The antibody Fv covered one face of a helix on HypA, the hydrogenase maturation nickel metallochaperone of Butyricicoccus, and reached across to the target's N-terminus. That face had a hydrophobic centre of phenylalanine and isoleucine side chains, bordered by glutamines and a glutamate. Every structure and binding effect here was computed; none was measured.

The target sequence was: MHEGAVCREILLIAERAAQQHGIRDITGITLAVGAQSCVNPAQLQFFFEIAKQGTQASHAVLTIEQDDTITGARQEFVRGIEGD

The starting Fv, numbered sequentially along each chain, was: VH: EVQLQESGPSLVKPSQTLSLTCSVTGDSVTSNAWSWIRKFPGNKLEYMGYITSQGLTDYHPSLKSRISITRDTSKNQYYLQLNSVTTEDTATYYCASGSLDVWGAGTTVTVSS VL: DIVLTQSPATLSVTPGDSVSLSCRASQSVGTDLHWYQQKSHESPRLLIKYASQLESGIPSRFSGSGSGTDFTLSINSVETEDFGMYFCQQSLELPFTFGGGTKLEIK

Computed backbone of the complex, before any changes:
């Protein structure tokens, strides 16, 4: 699992959602993670701290929430974004 | 304008614990991720581990049994603790931002009897 | 771990020469490859991030290229202040790893 690649995907999804909602400064991103996810939360937080630099999410806090109701092959979802 | 400065002993005896402090100015220790890196004699650089803005840590697999990175938000500092040192831990130790774009000046630690 | 192999180990040049330094990764790192300079008694200084992006405040004579496994740092018209060590570093996966370095020295 390359947490850096997961992080880049999260930022792409967040940027598209921000464009759709007229948000110019993303201040929060919530990621839901299922029980079968192989994501390492500490590594994902670390890579997010790096990858967000110079983007519209540069001030964003990534919140990782465990959600055991997630079923199927895809185990990581951007649940929502916050911003101005 | 973020600045990092390492401090701690320059000489540690084998089997002891190496403890270093990184003082952060120009940013809050809770507003970023922070790293420790060391450079051995012979110019080999080794990434040791990090602490995130939320206090989560991870470490180089070879160090995991004896390394700890912590922080003190009231002092705006983060710390390296390396237990059970040997002469092979002799190196220059650097603190750095998570993206490794800002480095401290480095502190040379010799492990010797 | 991803191994980064830098070549040559030492490069002896006269100021004004143009040079290229190589970094080869043991597996693809995409563009998650960065270049640092370290002069004697100084800390590393970031020169190039993400293979080709020049860091703010770095002279334009420095440039980076490559993707995947093969990367090059180029210095057009070496100046006396450029002598020292150069390291590549990958950020695709943890642990981050560094190359063994190339020493740029005066001929």
């Amino acid at each position: 699992m390359h947490e850096g690649a997961v992080c880049r995907e999260i930022l792409l999804i967040a940027e598209r959602a921000a464009q759709q909602h007229g948000i110019r400064d993303i201040t929060g991103i919530t990621l839901a993670v299922g029980a079968q996810s192989c994501v390492n939360p500490a590594q994902l937080q670390f890579f997010f701290e790096i990858a967000k630099q110079g983007t519209q999410a540069s001030h964003a806090v990534l919140t990782i929430e465990q959600d055991d109701t997630i079923t199927g092959a895809r185990q990581e979802f951007v649940r929502g974004i916050e911003g101005d | 304008e973020v600045q990092l400065q390492e401090s701690g002993p320059s000489l540690v005896k084998p089997s002891q614990t190496l403890s270093l402090t990184c003082s952060v100015t120009g940013d809050s220790v809770t507003s970023n991720a922070w790293s420790w890196i060391r450079k051995f004699p012979g110019n080999k650089l080794e990434y040791m581990g990090y602490i995130t803005s939320q206090g989560l840590t991870d470490y180089h697999p070879s160090l995991k049994s004896r390394i700890s990175i912590t922080r003190d938000t009231s002092k705006n500092q983060y710390y390296l603790q390396l237990n059970s040192v040997t002469t092979e831990d002799t190196a220059t130790y650097y603190c750095a931002s998570g993206s490794l774009d800002v480095w401290g000046a480095g502190t040379t630690v010799t492990v010797s009897s | 771990d991803i191994v980064l192999t830098q070549s040559p180990a030492t490069l002896s040049v006269t100021p004004g020469d143009s040079v290229s330094l190589s970094c080869r990764a043991s597996q693809s790192v995409g563009t998650d490859l960065h270049w640092y300079q370290q002069k004697s008694h100084e800390s590393p200084r970031l020169l190039i991030k993400y293979a080709s992006q020049l860091e703010s405040g770095i002279p334009s004579r420095f440039s980076g290229s490559g993707s995947g496994t093969d990367f090059t740092l180029s210095i057009n018209s070496v100046e006396t202040e450029d002598f020292g060590m150069y390291f590549c570093q990958q950020s695709l996966e943890l642990p981050f790893t560094f190359g063994g370095g190339t020493k740029l020295e005066i001929k």

Antibody residues are labelled heavy or light, and unlabelled residues belong to HypA. In the starting model, light L94 and light F96 lay against F46 and F47, while CDR-H2 ran along A42, Q43, Q45 and E49. Each mutant was built on the best design so far, the incumbent, and compared with it.

The first mutant, heavy G98→E, replaced a CDR-H3 glycine that only grazed F46 and I50. Relative to the incumbent, it was predicted to make the interaction much weaker. The glutamate rested on both residues, but heavy S99 lost its contact with I50. Probably there was little room for a side chain, and a charge beside hydrophobic groups added to the cost.

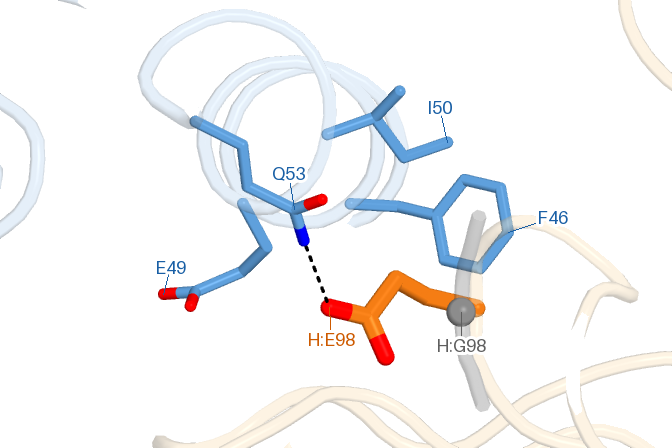
Heavy G98→E, with the old residue gray, the new one orange and target F46, E49, I50 and Q53 blue. Dashes in these pictures mark polar contacts in a single prediction; the description keeps to bonds found in a majority of the models.

Heavy S35→G/light L94→Y changed a serine that brushed F46 and a leucine that lay against Q43, F46 and F47. The complex was expected to form more readily, and this mutant became the incumbent. The tyrosine kept Q43 and F47, and its backbone hydrogen-bonded to E3. Light L92 also gained a main-chain bond to E3, and heavy Y47 met F46. Better anchoring of the N-terminus may have helped, though neither mutation was tested alone.

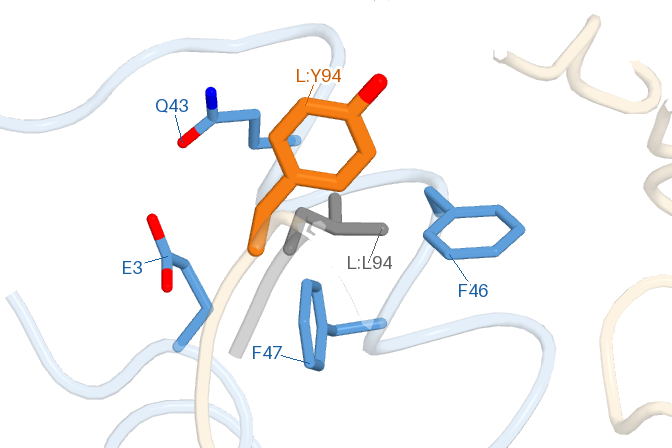
Light L94→Y beside target E3, Q43, F46 and F47.

Light D32→H/light L92→Q altered an aspartate salt-bridged to R8 and a leucine that touched H2 and made main-chain bonds to E3 and G4. Affinity was estimated to be far lower than the incumbent's. The Fv could not be placed reliably, so there were no new contacts to read. Losing the charge pair or the leucine's packing could have been responsible.

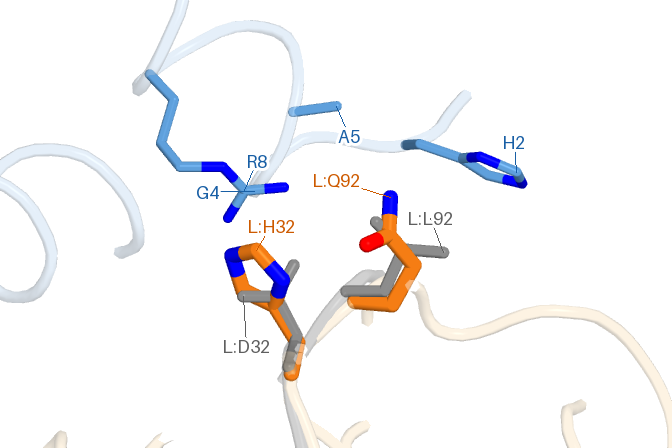
Light D32→H/light L92→Q, overlaid on the incumbent's pose, with target H2, G4, A5 and R8.

Light Y50→H exchanged a CDR-L2 tyrosine that just reached I50. The modelled interaction was neither appreciably stronger nor weaker, and the incumbent stayed. The histidine found no steady partner, suggesting a peripheral position. The main-chain bonds from light L92 to E3 and G4 also disappeared, so they probably contributed little.

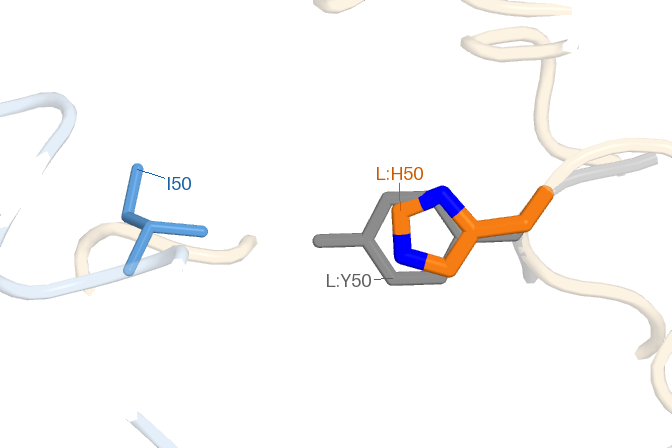
Light Y50→H near target I50.

Heavy G98→T/light D32→I put β-branched residues in place of the glycine skirting F46 and I50 and the aspartate paired with R8. The complex was predicted to form much less readily. No dependable binding geometry emerged. Crowding at the glycine and loss of the salt bridge were both plausible, and could not be separated.

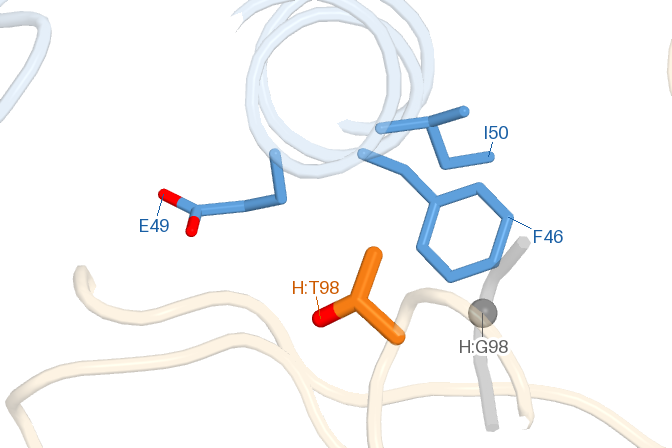
Heavy G98→T with target F46, E49 and I50.

In heavy S53→Y/light F96→Y, the serine had hydrogen-bonded to E49 through both backbone and side chain, and the phenylalanine had sat against F46, F47 and I50. Estimated affinity fell far below the incumbent's. The model settled on no clear pose. A bulky ring may have disrupted the fit around E49, or the added hydroxyl may have been unwelcome in the hydrophobic centre.

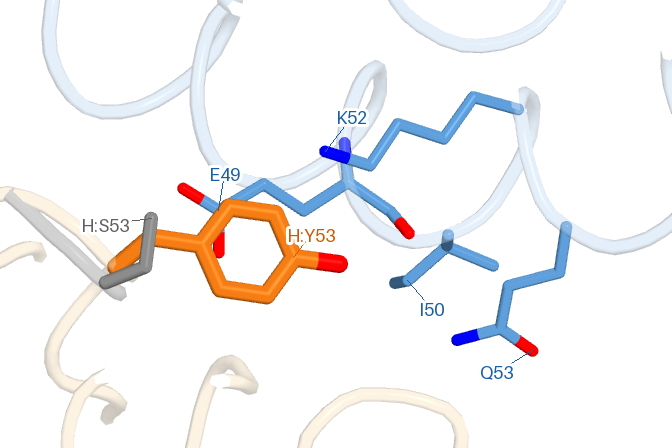
Heavy S53→Y, superimposed on the incumbent's pose, with target E49, I50, K52 and Q53.

Heavy Y50→G/heavy G98→L changed a tyrosine, which contacted A42 and F46 and hydrogen-bonded to the backbone of A42 and Q43, along with the glycine near F46 and I50. Together they made the computed interaction much weaker. The new glycine scarcely reached F46, while the leucine pressed on F46 and E49. Heavy D58 picked up F46, but heavy A33 lost it, and the backbones of heavy A33 and heavy S53 released E49. The leucine may have displaced E49 while removal of the ring left a hollow.

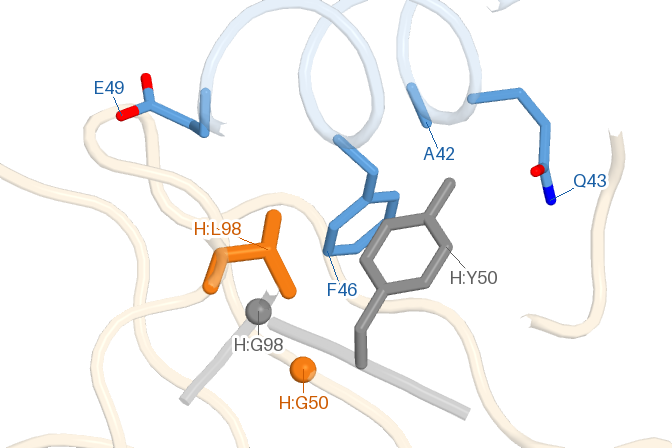
Heavy Y50→G/heavy G98→L among target A42, Q43, F46 and E49.

Heavy Q54→N/light Y94→P shortened a glutamine hydrogen-bonded to Q45 and replaced the tyrosine that contacted Q43, F47 and, through its backbone, E3. The complex was expected to form more readily, and both mutations were carried forward. The asparagine leaned on Q45, and the proline kept Q43 and F47 without bonding to E3. Heavy A33 lost packing on E49, heavy Y47 left F46, and heavy Y50 lost its bond to A42. The contacts therefore did not explain the gain, although proline might have stiffened CDR-L3 in a useful shape.

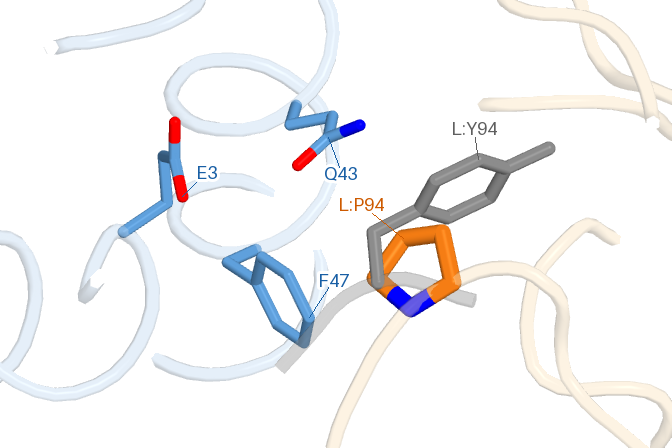
Light Y94→P with target E3, Q43 and F47.

Heavy L56→I swapped a leucine resting on P41 and A42 for its isomer. Affinity was estimated to be far lower than the incumbent's. The isoleucine touched A42 and Q45 but not P41, while heavy N54 lost its packing on Q45 and heavy D58 its packing on Q43. Moving the branch nearer the backbone apparently disturbed the fit along CDR-H2.

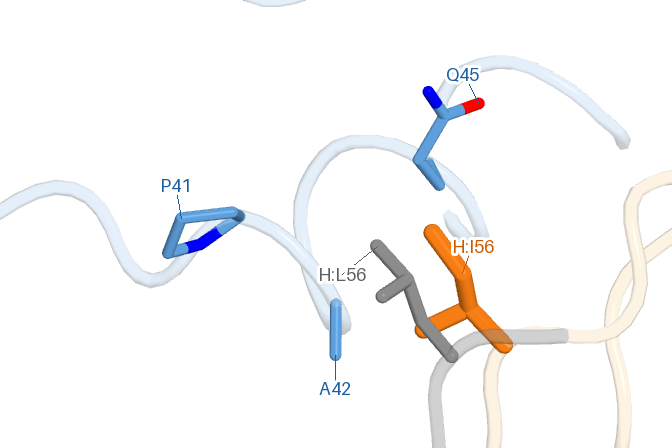
Heavy L56→I beside target P41, A42 and Q45.

Heavy N54→L/heavy T57→S altered the asparagine against Q45 and a threonine in marginal contact with A42. The pair weakened the predicted interaction. The leucine kept Q45 and reached V61, and the serine remained marginal. The contacts offered no clear cause; perhaps this edge preferred a polar residue, or the threonine supported the loop.

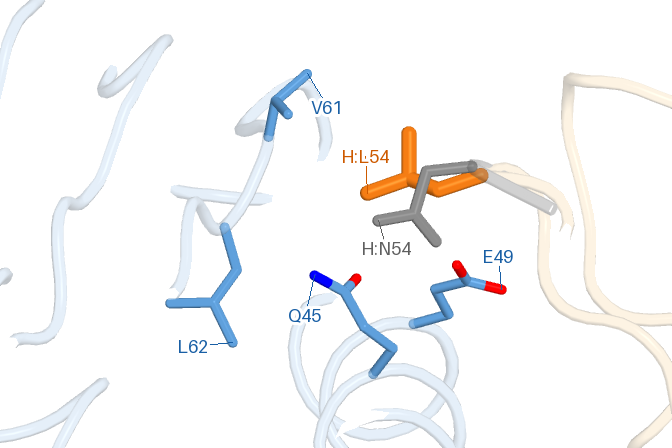
Heavy N54→L with target Q45, E49, V61 and L62.

Heavy L56→R/heavy S99→D introduced charges where leucine met P41 and A42 and serine met I50. The modelled complex was much less ready to form. Both new residues kept the same partners, so the likely cost was holding charged groups against nonpolar surface, at either site or both.

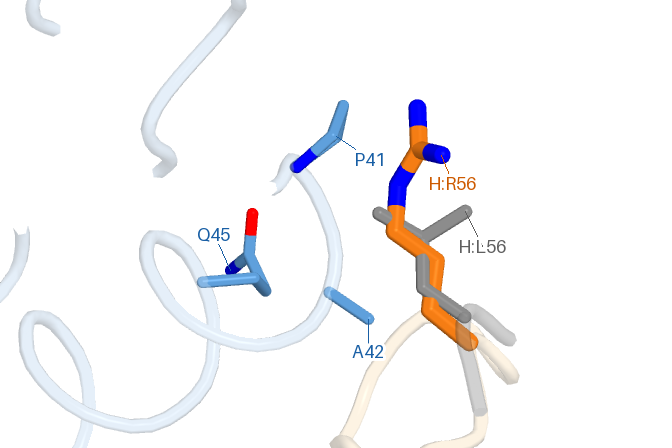
Heavy L56→R near target P41, A42 and Q45.

Heavy T52→D/heavy S99→R replaced a threonine lying against Q45 and F46 and, again, the serine on I50. Computed affinity was far below the incumbent's. The Fv's placement was too uncertain to interpret. A carboxylate beside F46, or a long cation beside I50, could have been hard to accommodate.

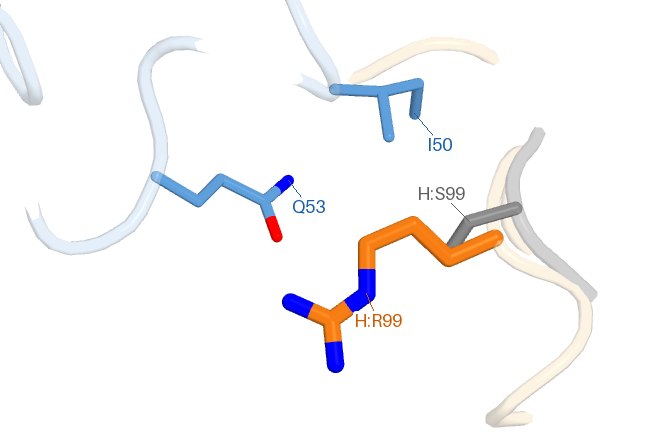
Heavy S99→R, laid onto the incumbent's pose, with target I50 and Q53.

Heavy S99→N/light L92→F changed that same serine on I50 and a leucine that by then only skimmed F47. The predicted interaction was about as strong as before, and the incumbent was retained. The asparagine held I50, and the phenylalanine found M1. Both neutral replacements seemed tolerated, unless opposing effects cancelled.

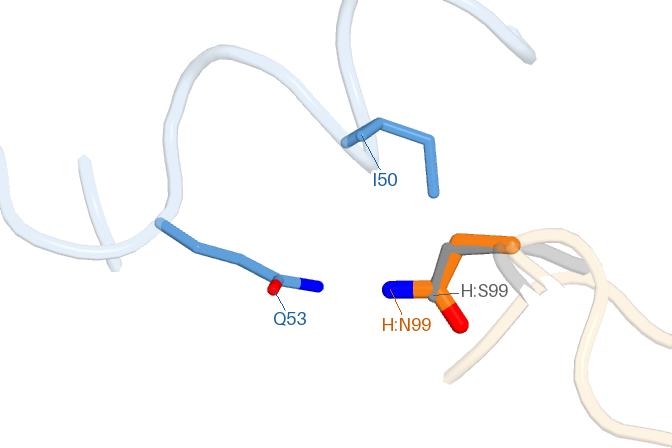
Heavy S99→N beside target I50 and Q53.

Heavy A33→L/heavy G98→D enlarged a CDR-H1 alanine, which touched F46 and bonded to E49 through its backbone, and the glycine just within reach of F46. The complex was expected to form far less readily. No trustworthy pose was obtained. The result matched the other mutants that replaced heavy G98, so the leucine's share remained unknown.

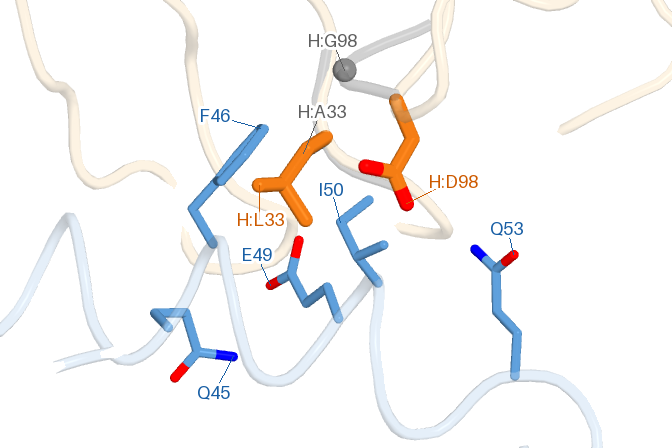
Heavy A33→L/heavy G98→D, overlaid on the incumbent's pose, with target Q45, F46, E49, I50 and Q53.

Heavy A33→P changed only that alanine, with its F46 contact and backbone bond to E49. Affinity was estimated to be higher than the incumbent's, and the mutation was kept. Proline has no amide hydrogen to donate, and the bond was gone, but its ring lay against F46, E49 and I50. Broader packing, perhaps with a stiffer loop, seemed to outweigh the loss.

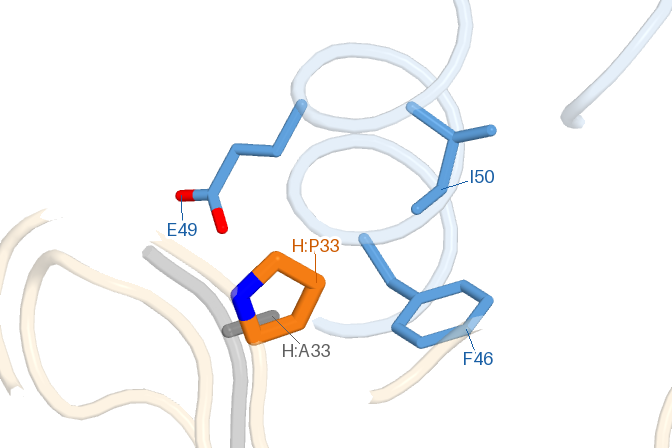
Heavy A33→P with target F46, E49 and I50.

That mutant was the best design overall and was predicted to bind far better than the starting Fv, from which it differed by heavy A33→P/heavy S35→G/heavy Q54→N/light L94→P.

Its sequence was: VH: EVQLQESGPSLVKPSQTLSLTCSVTGDSVTSNPWGWIRKFPGNKLEYMGYITSNGLTDYHPSLKSRISITRDTSKNQYYLQLNSVTTEDTATYYCASGSLDVWGAGTTVTVSS VL: DIVLTQSPATLSVTPGDSVSLSCRASQSVGTDLHWYQQKSHESPRLLIKYASQLESGIPSRFSGSGSGTDFTLSINSVETEDFGMYFCQQSLEPPFTFGGGTKLEIK

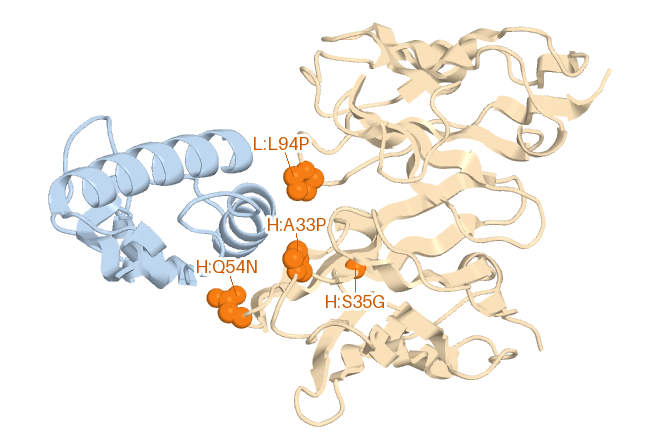
The final complex, with HypA pale blue, the Fv pale orange and side chains that differ from the start as orange spheres.

The predictions favored a binder that covered F46, F47 and I50 with compact nonpolar and aromatic side chains: prolines at heavy 33 and light 94, tyrosine at heavy 50 and phenylalanine at light 96, with heavy T52 alongside. Of the retained mutations, only the heavy-chain proline was tested alone. Around that centre they favored short polar residues, with heavy S53 bonded to E49, heavy N54 against Q45 and heavy D58 bonded to Q43, while light L92 and light E93 held H2. Over P41 and A42, leucine at heavy 56 was strongly preferred to isoleucine.

The clearest thing to avoid, besides that swap, was a side chain at heavy 98, since every mutant carrying one was predicted to bind far worse. Paired mutations argued more tentatively against charges at heavy 52, 56 and 99, tyrosines at heavy 53 and light 96, and replacing light D32. Extra contacts alone were a poor guide, and the predictions appeared to reward a close, uncrowded fit against the helix.